The surface we are covering belongs to MraZ, a bacterial transcriptional regulator. It runs across strands and loops and onto neighbouring helices, mixing aromatic and aliphatic side chains with charged ones. Against it sits a 70-residue minibinder with three helices.

Here is the target: MTYFLSGLSLDNGNKMVFNGSYMVFFGEYQVNLSGSGRFVLPKRIRELIKGNTFILTKGFDNSLAGYDREDWEKRAADLLNPSLLQPSDLKERRGIFSALSYLEIDEQGRFVIPKNLLGFADIKDEAVIIGVGDHFEIWDSEKWKEYNKKSKIK

And here is the starting binder: NLLYTPKTIDKQVAFFREVIKGATDPEFKKQMEELLADYLAARKKKDYKGIHHALLKAFSLMGKQYEAAQ

Folding the sequences together gives this model.
């Protein structure tokens, strides 16, 4: 294991782990639309996805949020518990569940983003996939560049 | 919020604290501390967009730190 961020390292075939305990979605990957209308899921992201399906839904800032299917289902089960919901949560829940897609990853590690999600995120043929710990995000490449310009730390 | 449940927030705060605890670059440590403060302030106000932005900036910063060390 090599050290550079406290506890972040490559382990067990290039997976990003924290203190040897967590698997985290990590890194930033430029991905381009292929001639077949597909994007390639980066290897480090793919390795954290169990099986051949993952969840994609609407995220913040007109980005898309991607999850491992098993992790999403555990998360969704918690959120469907009525004792945990506030009235204001119902609108957000409906928005997320109505846009939720189960996407298949083919044998070459590729997937198709549904048109409704492409439109929501204004993704054309260049995108960035970003690991954000417990999920990853897909952004239009130009929108990601603009976000980074505006979000510089003082 | 479906993306930021209490369980998810607890894990993210713990992750922030462990990264800060182990950080050896003083500027990186300071920036991560500031981002955790932003995260916690947004959490207190139930500002889930603010929570998300702090987290995204933190992972962007960690990514840059990691790549610079390669």
């Amino acid at each position: 294991m090599t050290y550079f961020l406290s506890g972040l390292s490559l382990d067990n075939g290039n997976k990003m782990v924290f203190n040897g305990s967590y698997m985290v979605f990590f890194g930033e990957y430029q991905v381009n639309l292929s001639g077949s209308g597909r994007f390639v899921l980066p290897k480090r992201i793919r390795e954290l996805i169990k099986g051949n399906t993952f969840i994609l839904t609407k995220g913040f800032d007109n980005s898309l949020a991607g999850y491992d299917r098993e992790d999403w289902e555990k998360r969704a089960a918690d959120l469907l518990n009525p004792s945990l919901l506030q009235p204001s949560d119902l609108k957000e829940r409906r928005g997320i569940f109505s846009a939720l897609s189960y996407l298949e990853i083919d044998e070459q590690g590729r997937f198709v983003i549904p048109k409704n999600l492409l439109g929501f995120a204004d993704i054309k043929d260049e995108a960035v996939i970003i690991g954000v710990g417990d999920h990853f995000e897909i952004w239009d490449s130009e929108k990601w560049k603009e976000y980074n310009k505006k979000s510089k730390i003082k | 919020n479906l993306l930021y449940t209490p369980k998810t927030i607890d894990k993210q705060v713990a992750f922030f604290r462990e990264v800060i605890k182990g950080a050896t670059d003083p500027e990186f440590k300071k920036q991560m501390e500031e981002l955790l403060a932003d995260y916690l302030a947004a959490r207190k106000k139930k500002d889930y967009k603010g929570i998300h932005h702090a987290l995204l900036k933190a992972f962007s910063l960690m990514g840059k730190q990691y790549e610079a060390a390669q």

Every structure and every shift in binding I describe is a computational prediction, not an observation. Each variant is made from the best design so far, which I call the working design, and is compared with it.

We begin with L56H, in the binder's third helix, and this variant is predicted to be a worse binder than the working design. The leucine rests against the target's W139, W144 and Y147. Histidine keeps those neighbours, reaches I130 and V132, and hydrogen bonds to E137 and Y147. Those bonds may not repay the cost of burying a polar ring, and the salt bridge from binder K49 to target D61 is lost.

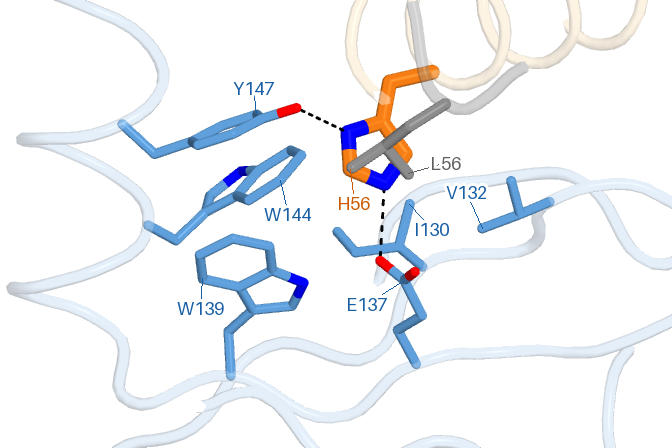
L56H, with the old side chain gray, the new one orange, and target residues including E137, W139 and Y147 blue. Only one of the repeated predictions is pictured each time, with dashes for its possible hydrogen bonds; some don't hold up in repeat predictions, and the text doesn't count them.

The binder with L56N comes out as a far weaker hit in the prediction. It cannot be placed reliably on the target, so we have no new contacts to read. My inference is that a small polar amide suits this aromatic patch poorly.

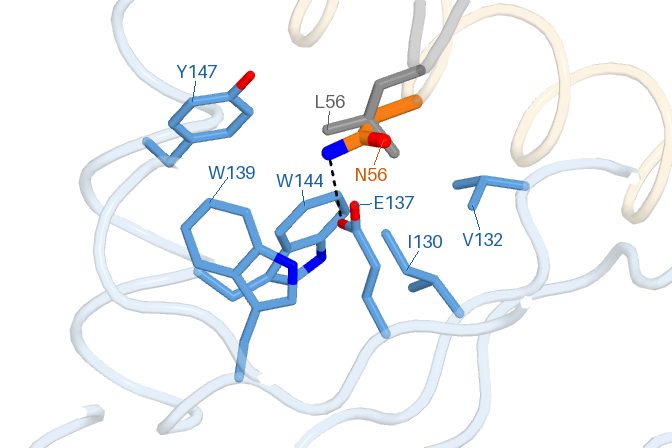
L56N, with the target's W139, W144 and Y147.

At the binder's amino terminus, N1M renders it about as sticky as before in the model. Asparagine hydrogen bonds to target E92; methionine instead lies against target F60, which binder L3 stops touching. That looks like an even trade, and we keep asparagine.

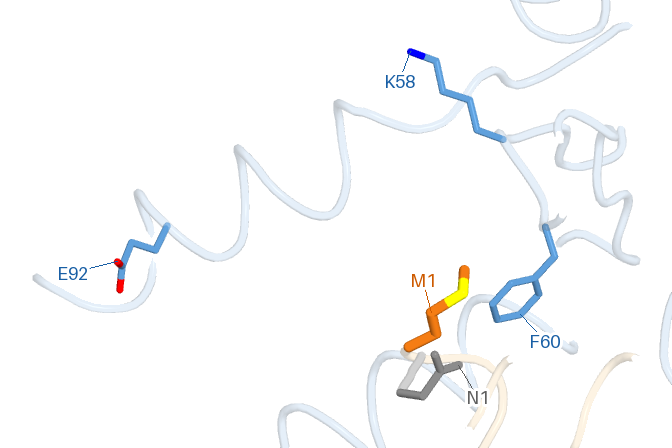
N1M, with the target's K58, F60 and E92.

Introduce F59T, in the third helix, and what you get is a predicted decline in binding. Phenylalanine spans the target's F26, V132 and G133. Threonine keeps V132 and hydrogen bonds to the backbone of G131, but that apparently cannot replace the ring's contact with F26 and G133.

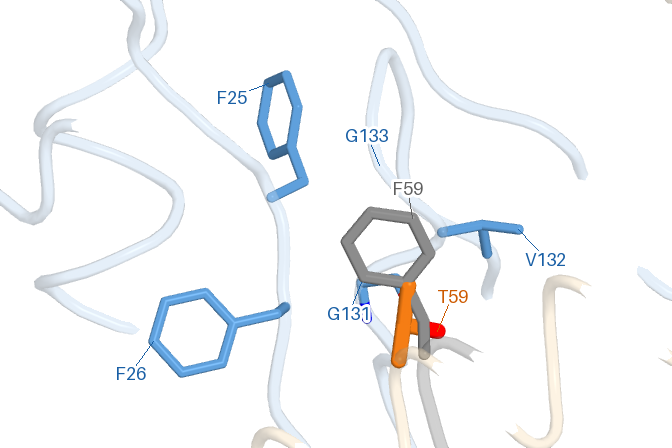
F59T, with the target's F26, G131, V132 and G133.

If the binder is given H52K, on the same helix, it is expected to bind far worse. Histidine leans on target F60 and hydrogen bonds to target E137. Lysine might seem a natural partner for that glutamate, but no dependable complex emerges. Perhaps the site needs a compact ring that holds its polar group in place.

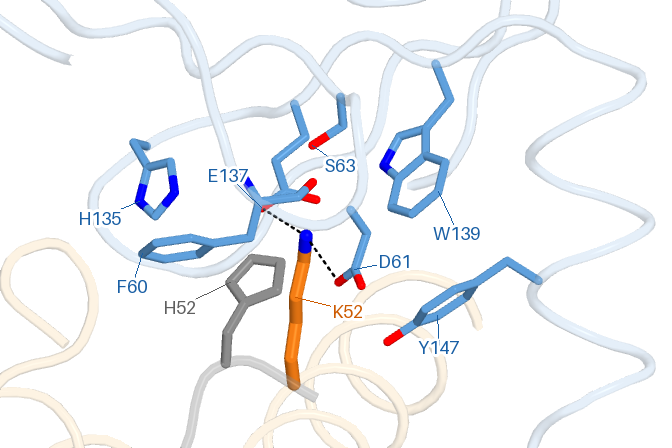
H52K, with the target's F60, D61 and E137.

The complex with the Y66W variant is modelled to hold about as tightly as the working design. Near the end of the third helix, tyrosine touches the target's M16 and F26. Tryptophan keeps F26 and exchanges M16 for L5 and R44. Either aromatic seems acceptable, and tyrosine stays.

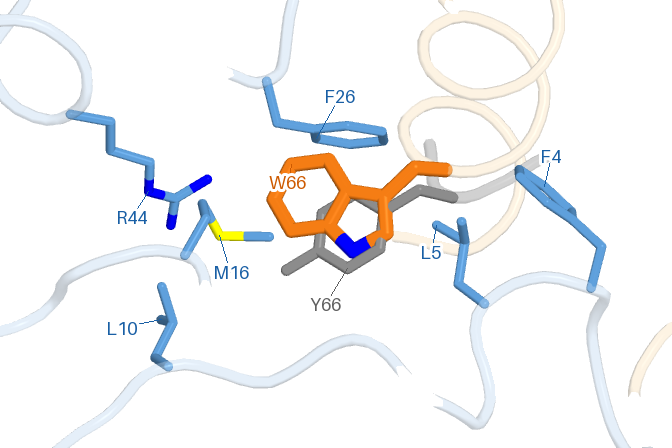
Y66W, with the target's L5, M16, F26 and R44.

The A69V variant is computed to be about as good a binder as the working design. At the tip of the third helix, alanine sits against target F4, while valine only grazes it. The extra bulk appears to find little use, so we leave it behind.

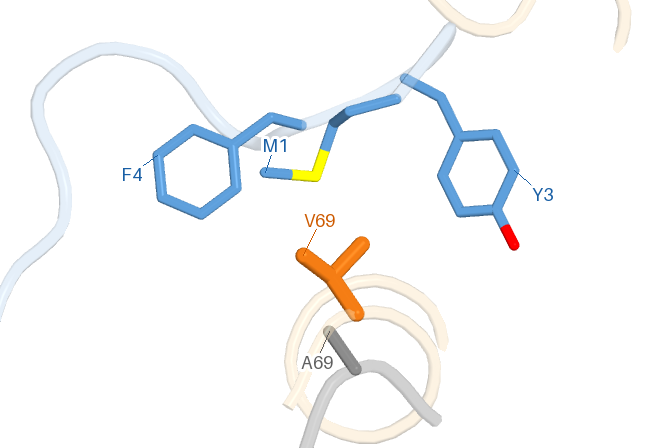
A69V, with the target's M1, Y3 and F4.

With F59H, the binder is predicted to be a much weaker hit. The model settles on no trustworthy arrangement, so contacts cannot tell us why. Histidine is still a flat ring, but it is smaller and more polar, plausibly a poor match for the target's F26 and V132.

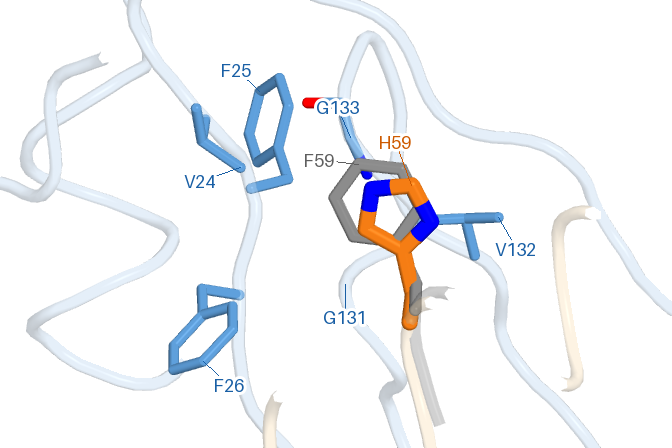
F59H, with the target's V24, F26, V132 and G133.

H52R renders the modelled binder less sticky toward the target. Like histidine, arginine touches target F60, and it also forms salt bridges with D61 and E137 and hydrogen bonds to S63 and the F60 backbone. Elsewhere, though, binder K7 loses target D78, binder T8 loses target R75, and binder K49 leaves target F60. Accommodating the longer side chain may disturb the wider fit.

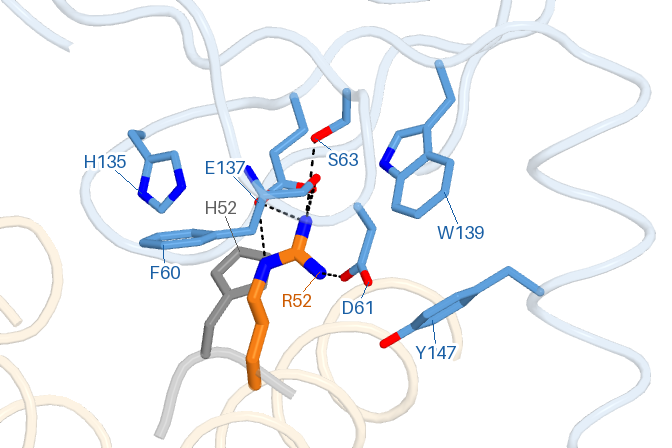
H52R, with the target's F60, D61, S63 and E137.

Introduce L55W, again in the third helix, and you get an improvement in computed binding. Leucine simply touches target V132. Tryptophan keeps that contact and adds a hydrogen bond to the V132 backbone, something its indole NH can offer and a leucine side chain cannot. That pairing probably helps, although other contacts shift: binder L56 gains target V132 and loses W144, and binder K57 leaves target S151. We carry L55W forward.

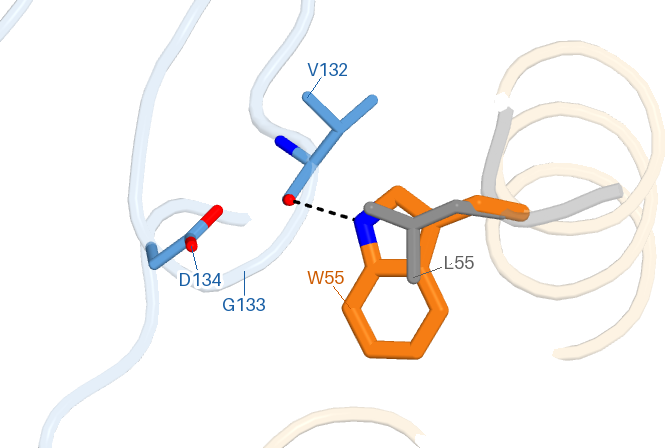
L55W, with the target's V132, G133 and D134.

If this binder is now given L56V, it is predicted to bind better. In the working design, leucine contacts the target's V132 and Y147, whereas valine nestles against W144 and Y147. Binder H53 also moves its hydrogen bond from target D61 to Y147. Unlike histidine and asparagine, valine keeps the position nonpolar, and its shorter shape may fit better beside binder W55. The working design becomes L55W/L56V.

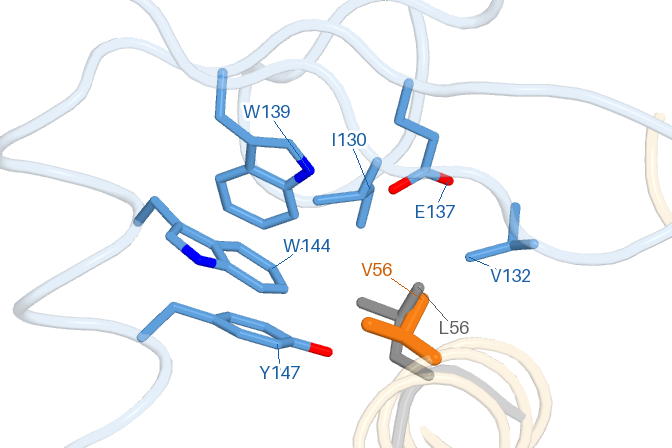
L56V, with the target's V132, W144 and Y147.

The complex with the K49Y variant is expected to be about as tight as that of the working design. Lysine, early in the third helix, lies on target F60 and pairs with target D61. Tyrosine keeps only the F60 contact, suggesting that the salt bridge is dispensable here. We stay with lysine.

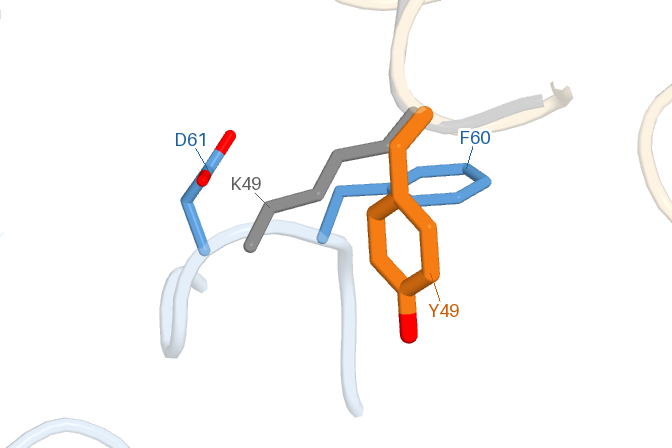
K49Y, with the target's F60 and D61.

Against this target, the K57D variant is predicted to be a better binder than the working design. This third-helix lysine hardly reaches target N148. Aspartate hydrogen bonds to the target's Y147 and S151 and touches I153, while binder H53 returns its hydrogen bond to target D61. A short carboxylate is a good acceptor for hydroxyl groups, which may explain the gain. We continue with L55W/L56V/K57D.

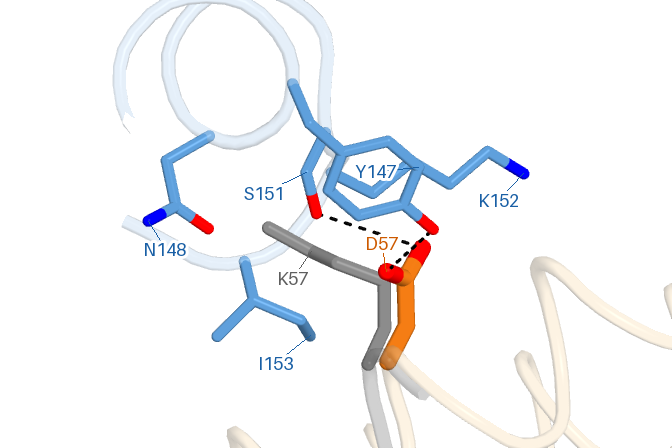
K57D, with the target's Y147, N148, S151 and I153.

The binder with F59D is a far weaker hit in the model. Of phenylalanine's target partners, F26, V132 and G133, aspartate retains only V132, and binder V56 loses target W144. Placing a charge against this greasy surface is probably costly.

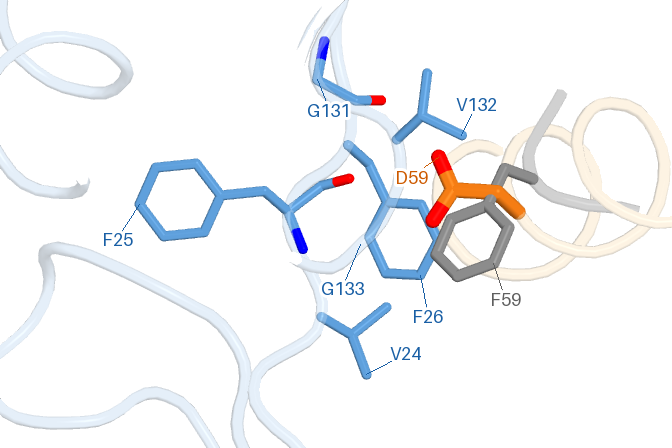
F59D, with the target's F25, F26, V132 and G133.

Q65A leaves the binder, by prediction, hardly more or less sticky. Late in the third helix, glutamine and alanine both touch target L5, so the amide seems to add little. The working design keeps glutamine.

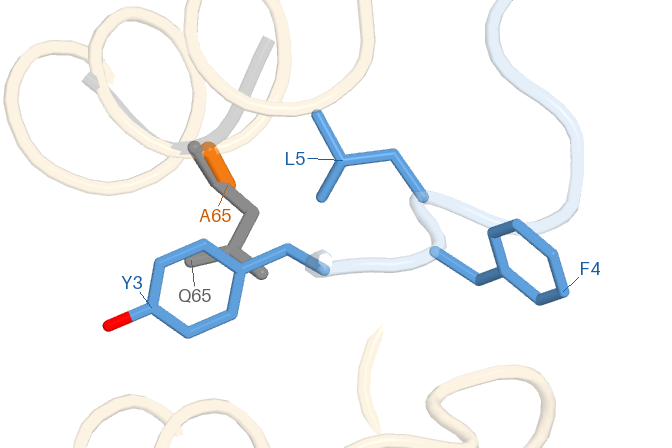
Q65A, with the target's Y3, F4 and L5.

Introduce F59L and you get a steep decline in predicted binding. Leucine still meets the target's F26 and V132 but misses G133, and on the binder's first helix K7, T8 and V19 lose their contacts with target D78, R75 and F18. Hydrophobicity alone seems insufficient, and the phenyl ring's shape may matter. The contacts do not clearly explain why threonine, tried in an earlier working design, costs less.

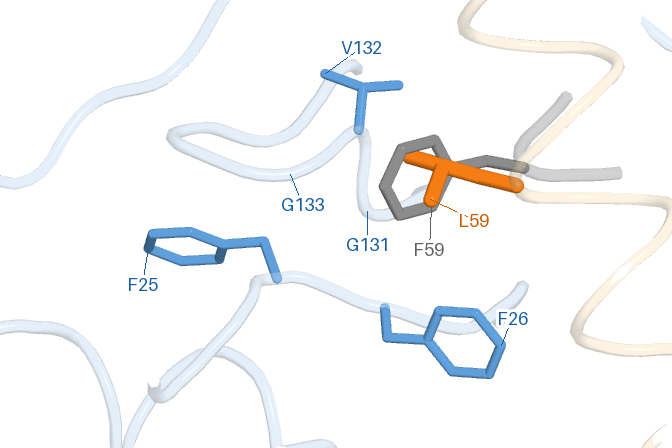
F59L, with the target's F26, V132 and G133.

If the binder is given T8S, in its first helix, it is expected to bind much as before. Threonine hydrogen bonds to target R75, while serine merely brushes it. That bond appears to contribute little on its own, and we keep threonine.

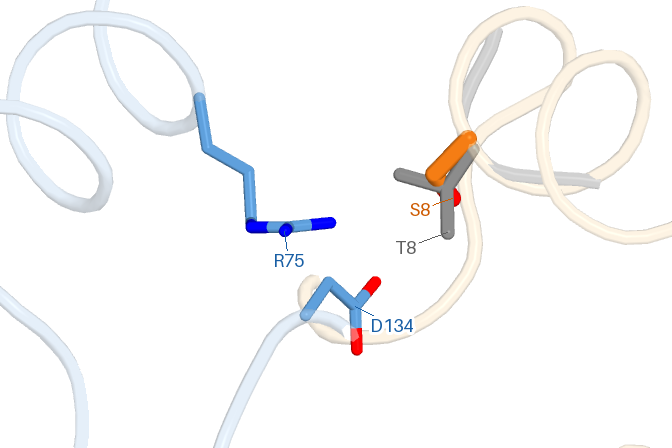
T8S, with the target's R75 and D134.

So the best design overall is L55W/L56V/K57D, which is predicted to bind far better than the start, with a confidently modelled interface.

Here is its sequence: NLLYTPKTIDKQVAFFREVIKGATDPEFKKQMEELLADYLAARKKKDYKGIHHAWVDAFSLMGKQYEAAQ

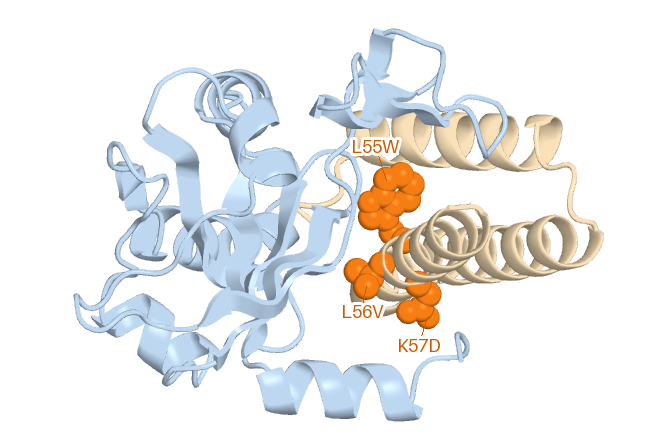
The whole final complex, with the target pale blue, the binder pale orange, and the side chains changed by L55W/L56V/K57D as orange spheres.

What, then, does this target want? The predictions favor an interface carried by the binder's third helix. At position 59 they favor phenylalanine, lying across the target's F26, V132 and G133, and at 52 histidine, meeting target F60 and E137. At 55 they favor tryptophan, which both touches target V132 and bonds to its backbone. Position 56 does best with a compact nonpolar side chain against target W144 and Y147, and 57 with a short acceptor, aspartate, facing target Y147 and S151. Binder positions 1, 8, 49, 65, 66 and 69 each tolerate the one alternative tried, without a predicted gain.

What the predictions discourage is a polar residue at binder position 56, a long positive side chain at 52, and a smaller, polar or charged substitute for the phenyl ring at 59. And be wary of judging a change by the contacts it adds: L56H and H52R both gain partners, yet both weaken predicted binding.